# Designing a minibinder for a bacterial Crp/Fnr family transcriptional regulator

The target is a bacterial Crp/Fnr family transcriptional regulator.

Target sequence: MHFVPKQQKLAADQQRLLDLFDRLDSQQRQTLLSFAAFLSSQESVESEPEEEGIHEPKQIERPQEESVVKAIKRLSESYFMLERERLLDETSSLMMAHMMQGRDAESVIDELEALFARHYQNYLDDR

Starting minibinder: SSEEEEEEEIERIARKYKMDRDVLERLRGLVEEIRRRLRRGEARGSEELEEEVRELLEEGRIDWDAFLDIAELFLKVIRRERRRR

Computed backbone of the complex, before any changes:
């Protein structure tokens, strides 16, 4: 009679983690949880105190001469609140346009800045 | 040689991100294809290379940091091949 209500579909990595956890004994589960807690505290920028507001981009000046890779690193740091997985496809395309199709770095960096700004606007709209 | 330096960098990246053998061989293939195209003077027709990198990203086989390191490797390969000419 009782069937757990379907609350949400789990992501593939979440389901895989649960499957592994089910196979562990209690001591192994404790070790895994301790490690997960350690990783969470080490990379817990997302758990900044008081996630009450909208994060604003860090103001990092664009150097006069900059490689495309440096620009992506700078923009990623400025727009730290953005989900990088959503940016991967478009940044990959721009990087390859620079490297293989001969597009100049300044033009590609201009497009990268517009790309990050557009995704930041989406972030604002989704809040 | 520069090819030895590039292979060492590939292996460094593979160790850093714990890449499986399939991803490592695809990365080696990409570096070799870049060299081959530059030696033939082809700057265009890179869509296959873009698709291969995109597939790695879409499959979740590489993350953001790996992508940046791979991009930097490709830039080094391109600069070295252009200096040979």

All structures and binding effects here are computed predictions, not laboratory observations.

## Helices 3 and 4 and a nearby loop

The predicted effect of the first mutation, L68Q, was weaker binding. In the starting design, Leu68 on the binder's helix 4 rested against the target's Ile72 and Lys73. With glutamine, no reliable complex emerged, perhaps because a polar amide is a poor partner for isoleucine and the hydrocarbon stem of lysine.

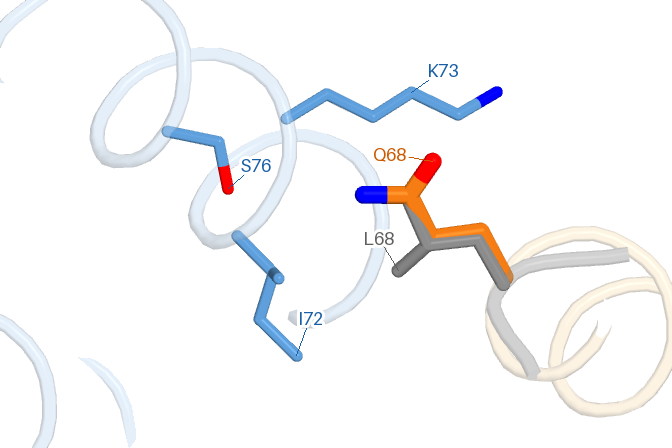
L68Q overlaid on the earlier pose near Ile72, Lys73 and Ser76, with the old side chain gray, the new one orange and target residues blue. Throughout, dashed lines are the polar contacts of just the one model drawn; a bond that most other predictions lack is treated as absent in the text.

Per the model, R54L probably impaired recognition of the target. Arg54, on the binder's helix 3, had lain against the target's Asp89 and formed a salt bridge with it. Leucine cannot pair with that charge, which may be part of the reason, but this candidate had no dependable pose to inspect.

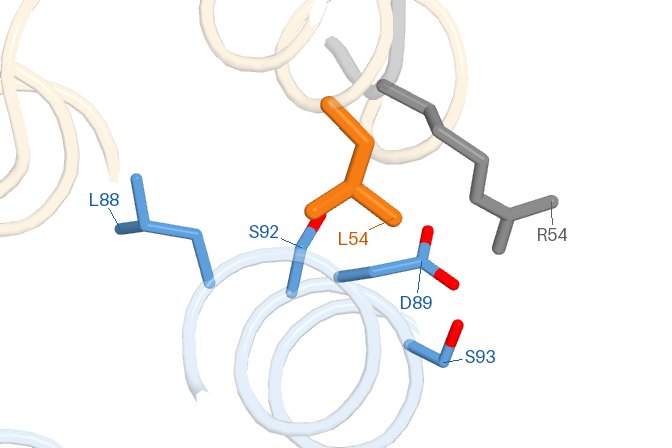
R54L overlaid on the earlier pose near the target's Leu88, Asp89, Ser92 and Ser93.

Adding A43I was expected to make little difference to binding. Alanine and isoleucine at this binder loop position both merely grazed the target's Met100 and Gln101, so the extra bulk apparently found nothing to fill. The starting design remained the current lead.

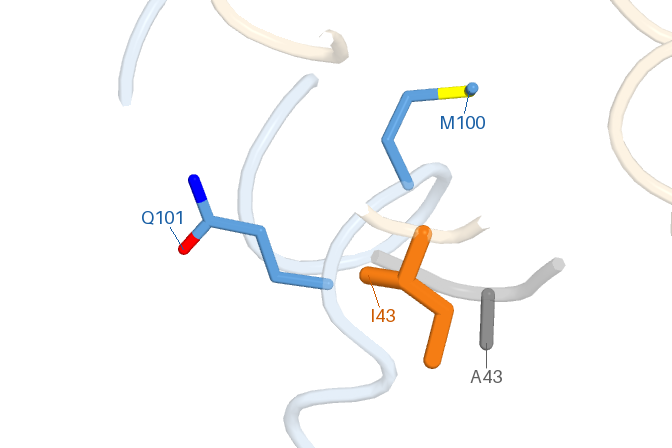
A43I beside the target's Met100 and Gln101.

My read on W64F was a large predicted gain in affinity. On the binder's helix 4, Trp64 had touched the target's Ile72, Ser76, Arg84, Leu87, Leu88 and Thr91, with a hydrogen bond to Ser76. Phenylalanine kept Ile72, Arg84 and Leu88 and added a backbone hydrogen bond to the target's Glu85.

Elsewhere, binder Gly45 formed a backbone-to-backbone hydrogen bond with target Met100, binder Asp65 paired with target Arg84, and binder Phe67 reached target Met95, while the Arg54 salt bridge disappeared. The smaller ring may have let the whole binder settle more comfortably. This candidate became the current lead.

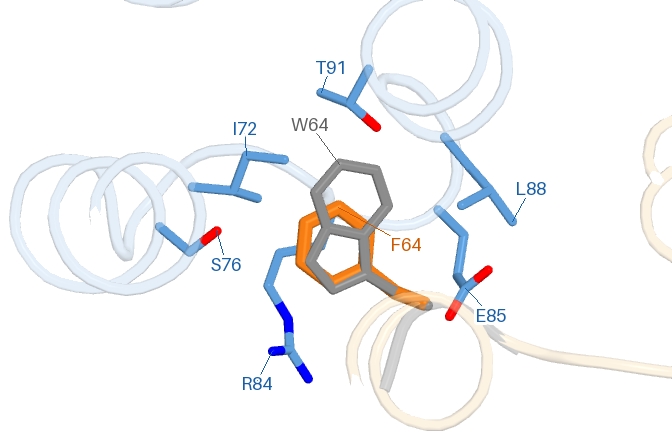
W64F, with the old binder overlaid on the new pose, among the target's Ile72, Ser76, Arg84, Glu85, Leu88 and Thr91.

## Around the target's Met99 and Met100

Modelled with the target, the R44K candidate looked like a much weaker binder. Both side chains at this binder loop position only brushed the target's Met100. However, the hydrogen bonds from binder Glu50 to target Gln101 and from binder Phe64 to target Glu85 vanished, and binder Glu58 approached the like-charged target Asp89. The swap preserved charge yet seems to have shifted the fit, for reasons the local contact doesn't reveal.

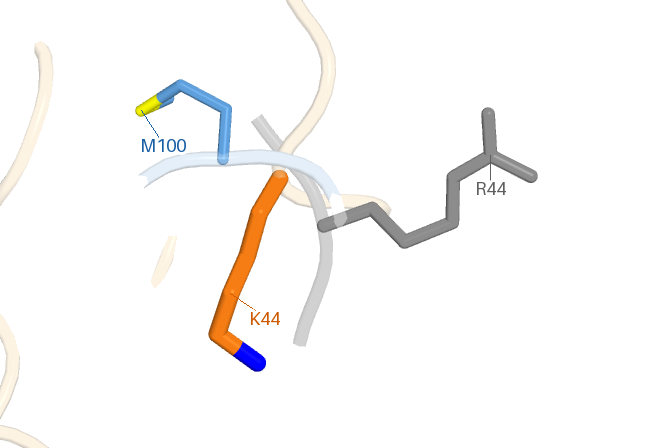
R44K beside the target's Met100.

The likely effect of I34W was a sharp drop in predicted binding. Ile34, on the binder's helix 2, had nestled against the target's Met100, and tryptophan left the complex without a trustworthy pose. Its large, rigid ring may have crowded either the methionine or the binder's own helices.

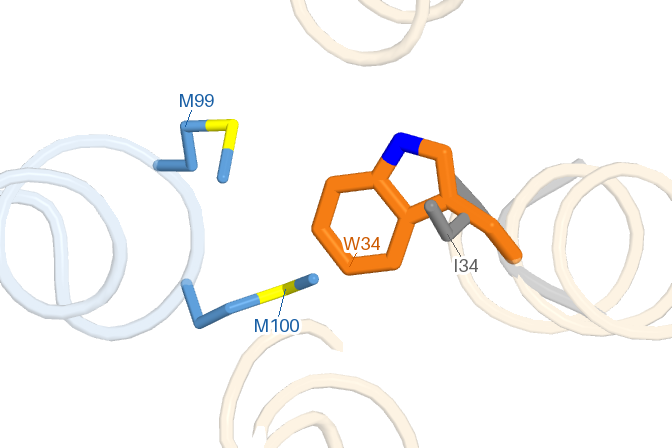
I34W overlaid on the earlier pose near the target's Met99 and Met100.

Per the model, I78H probably impaired recognition severely. Ile78, on the binder's helix 4, only lightly touched the target's Met99 in the current lead, yet histidine gave no reliable complex. So light a contact hardly explains the loss, though a polar ring might disturb the hydrophobic packing around it.

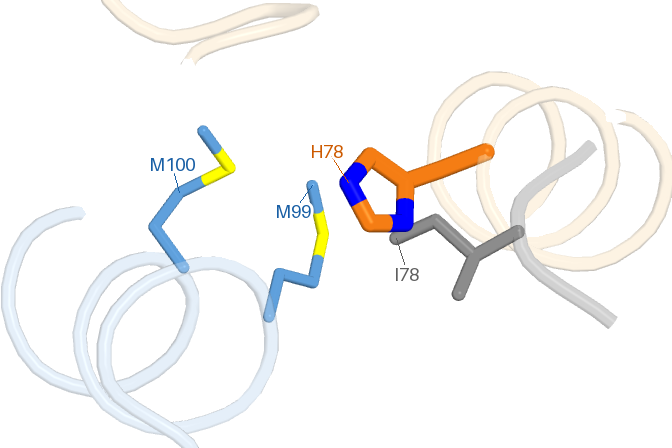
I78H near the target's Met99 and Met100.

## Around the target's Arg84 and Leu88

Adding F67S was expected to make binding far weaker. Phe67, on the binder's helix 4, had covered the target's Leu88, Ser92 and Met95. The serine candidate could not be placed with confidence, plausibly because a small, polar side chain leaves this largely greasy surface unfilled.

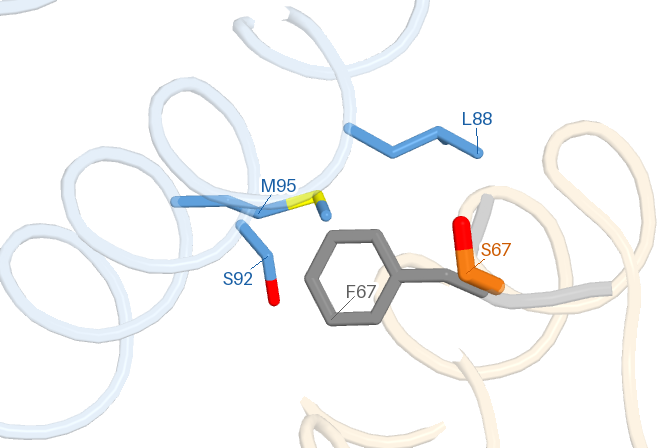
F67S near the target's Leu88, Ser92 and Met95.

My read on D65S was a large predicted loss in affinity. Asp65, near the start of the binder's helix 4, had formed a salt bridge with the target's Arg84. Neutral serine cannot supply that pairing, and no dependable pose emerged, suggesting that the charge helped hold this end of the interface.

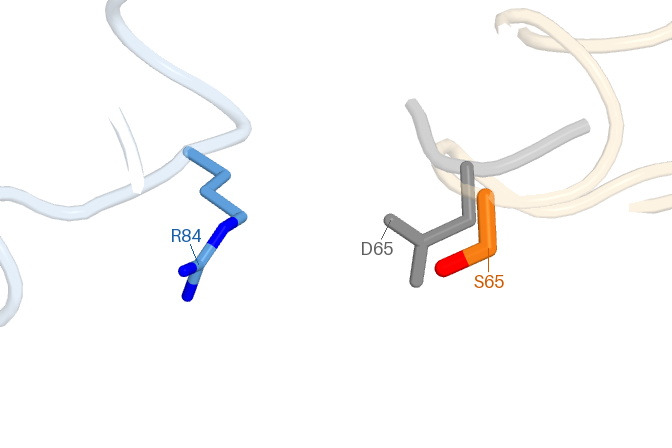
D65S near the target's Arg84.

In the modelled complex, the L57I candidate appeared to bind much more strongly. Leucine and isoleucine at this spot on the binder's helix 3 both leaned on the target's Leu88, but binder Phe64 now also reached target Thr91. Isoleucine branches closer to the backbone and may have nudged the neighboring ring into a snugger fit, although that is a modest change for so large an effect. The current lead now carried W64F+L57I.

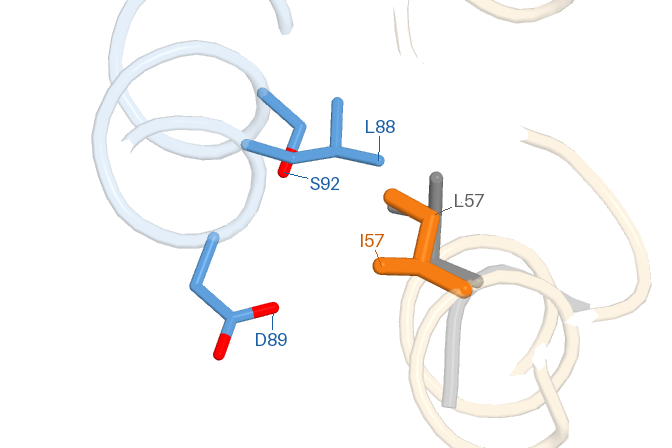
L57I near the target's Leu88, Asp89 and Ser92.

## Along the target's helix from Leu88 to Met100

Tried again on this new background, R54L had the predicted effect of weakening binding. Binder Arg54 no longer had a stable partner on the target, and leucine just skimmed the target's Ser92 and Ser93. A lost salt bridge therefore cannot explain both R54L results. Arginine may simply suit this polar setting better, or help stabilize the binder's helix.

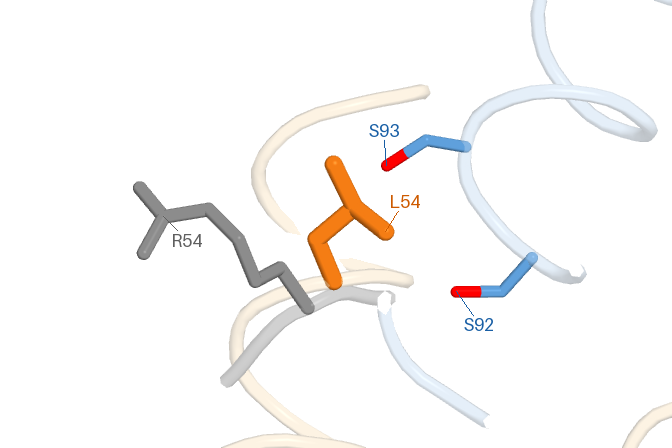
R54L near the target's Ser92 and Ser93.

Per the model, V53I probably left recognition intact. Valine and isoleucine on the binder's helix 3 both sat against the target's Met96, whose flexible side chain could presumably accommodate either. The current lead kept valine.

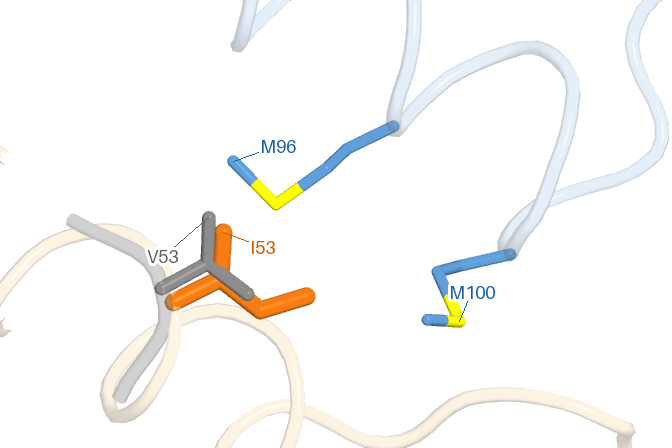
V53I near the target's Met96 and Met100.

Adding F74L was expected to leave binding about the same. Leucine on the binder's helix 4 took over phenylalanine's contact with the target's Met99, and binder Glu72 picked up a contact with target Val69. A hydrophobic side chain seemed sufficient here, with or without a ring, and the mutation was not carried forward.

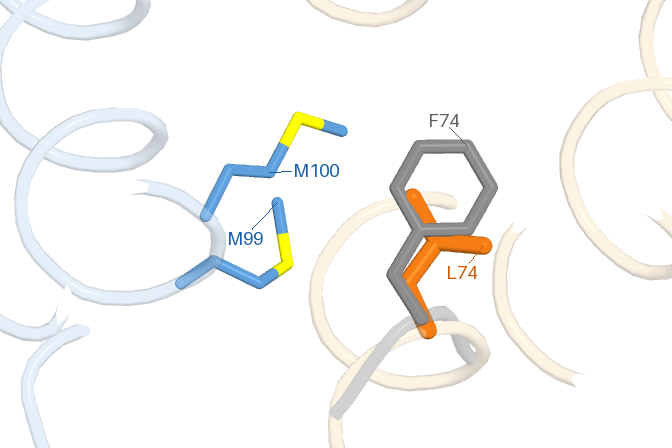
F74L near the target's Met99 and Met100.

My read on F67L was a predicted loss in affinity. At binder position 67, leucine touched the same target residues as phenylalanine: Leu88, Ser92 and Met95. The contacts alone don't explain the loss, but together with the serine result it suggests that this site prefers a broad hydrophobic ring.

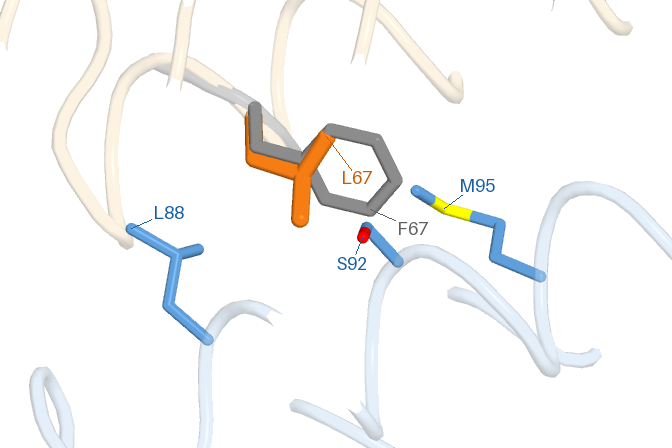
F67L near the target's Leu88, Ser92 and Met95.

## The binder's loops

Modelled with the target, the D63A candidate seemed to bind about as well as the current lead. Binder Asp63 had sat near the target's Glu85, an unfavorable pairing of negative charges, whereas alanine lightly touched Glu85 and Leu88. Binder Glu72 gained a contact with target Val69, and binder Ile78 lost its contact with target Met99. Either the repulsion was mild or these changes cancelled out, and aspartate stayed.

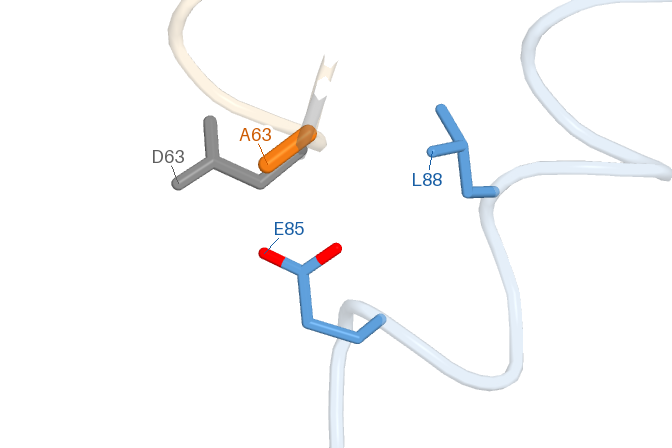
D63A near the target's Glu85 and Leu88.

The predicted effect of K18F was that binding became neither stronger nor weaker. Lys18, in a binder loop, had no lasting contact with the target, and phenylalanine only grazed the target's Arg16. That was apparently too little to matter, so it was not kept.

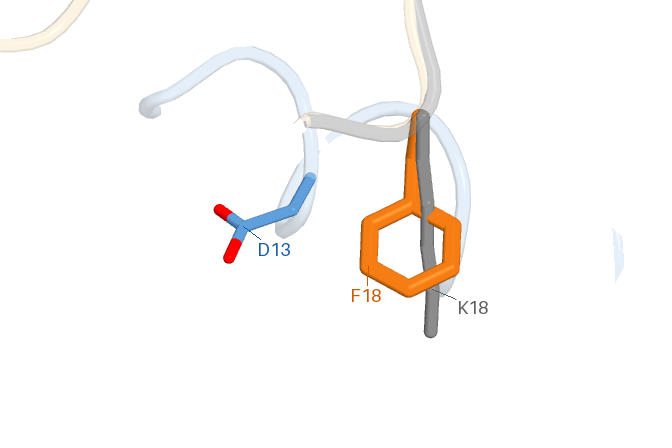
K18F, with the old binder overlaid on the new pose, near the target's Asp13.

## The final design and what this target wants

The best design overall was W64F+L57I, with a confidently modelled interface and far stronger predicted binding than the starting design.

Final sequence: SSEEEEEEEIERIARKYKMDRDVLERLRGLVEEIRRRLRRGEARGSEELEEEVRELIEEGRIDFDAFLDIAELFLKVIRRERRRR

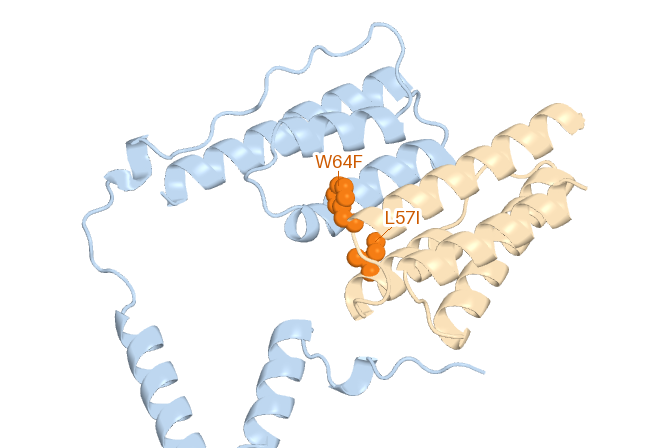
The final complex, with the target pale blue, the binder pale orange and the side chains changed by W64F+L57I shown as orange spheres.

The predictions favor a closely fitted hydrophobic face against the target's Ile72, Leu88, Met95, Met96, Met99 and Met100. On the binder, that means phenylalanine over tryptophan at 64, phenylalanine over leucine or serine at 67, and isoleucine over leucine at 57. Leu68, Ile78 and the compact Ile34 are worth keeping, while position 53 accepts valine or isoleucine and position 74 accepts phenylalanine or leucine.

Around that face, the predictions favor an acidic binder Asp65 opposite the target's Arg84, and a fit that preserves the hydrogen bonds from binder Gly45, Glu50 and Phe64 to target Met100, Gln101 and Glu85, respectively. They also favor retaining the binder's Arg44 and Arg54, though contacts explain neither fully. They discourage polar replacements in the hydrophobic face and tryptophan beside the target's Met100, and show little to gain from the substitutions tried at binder loop positions 18, 43 and 63.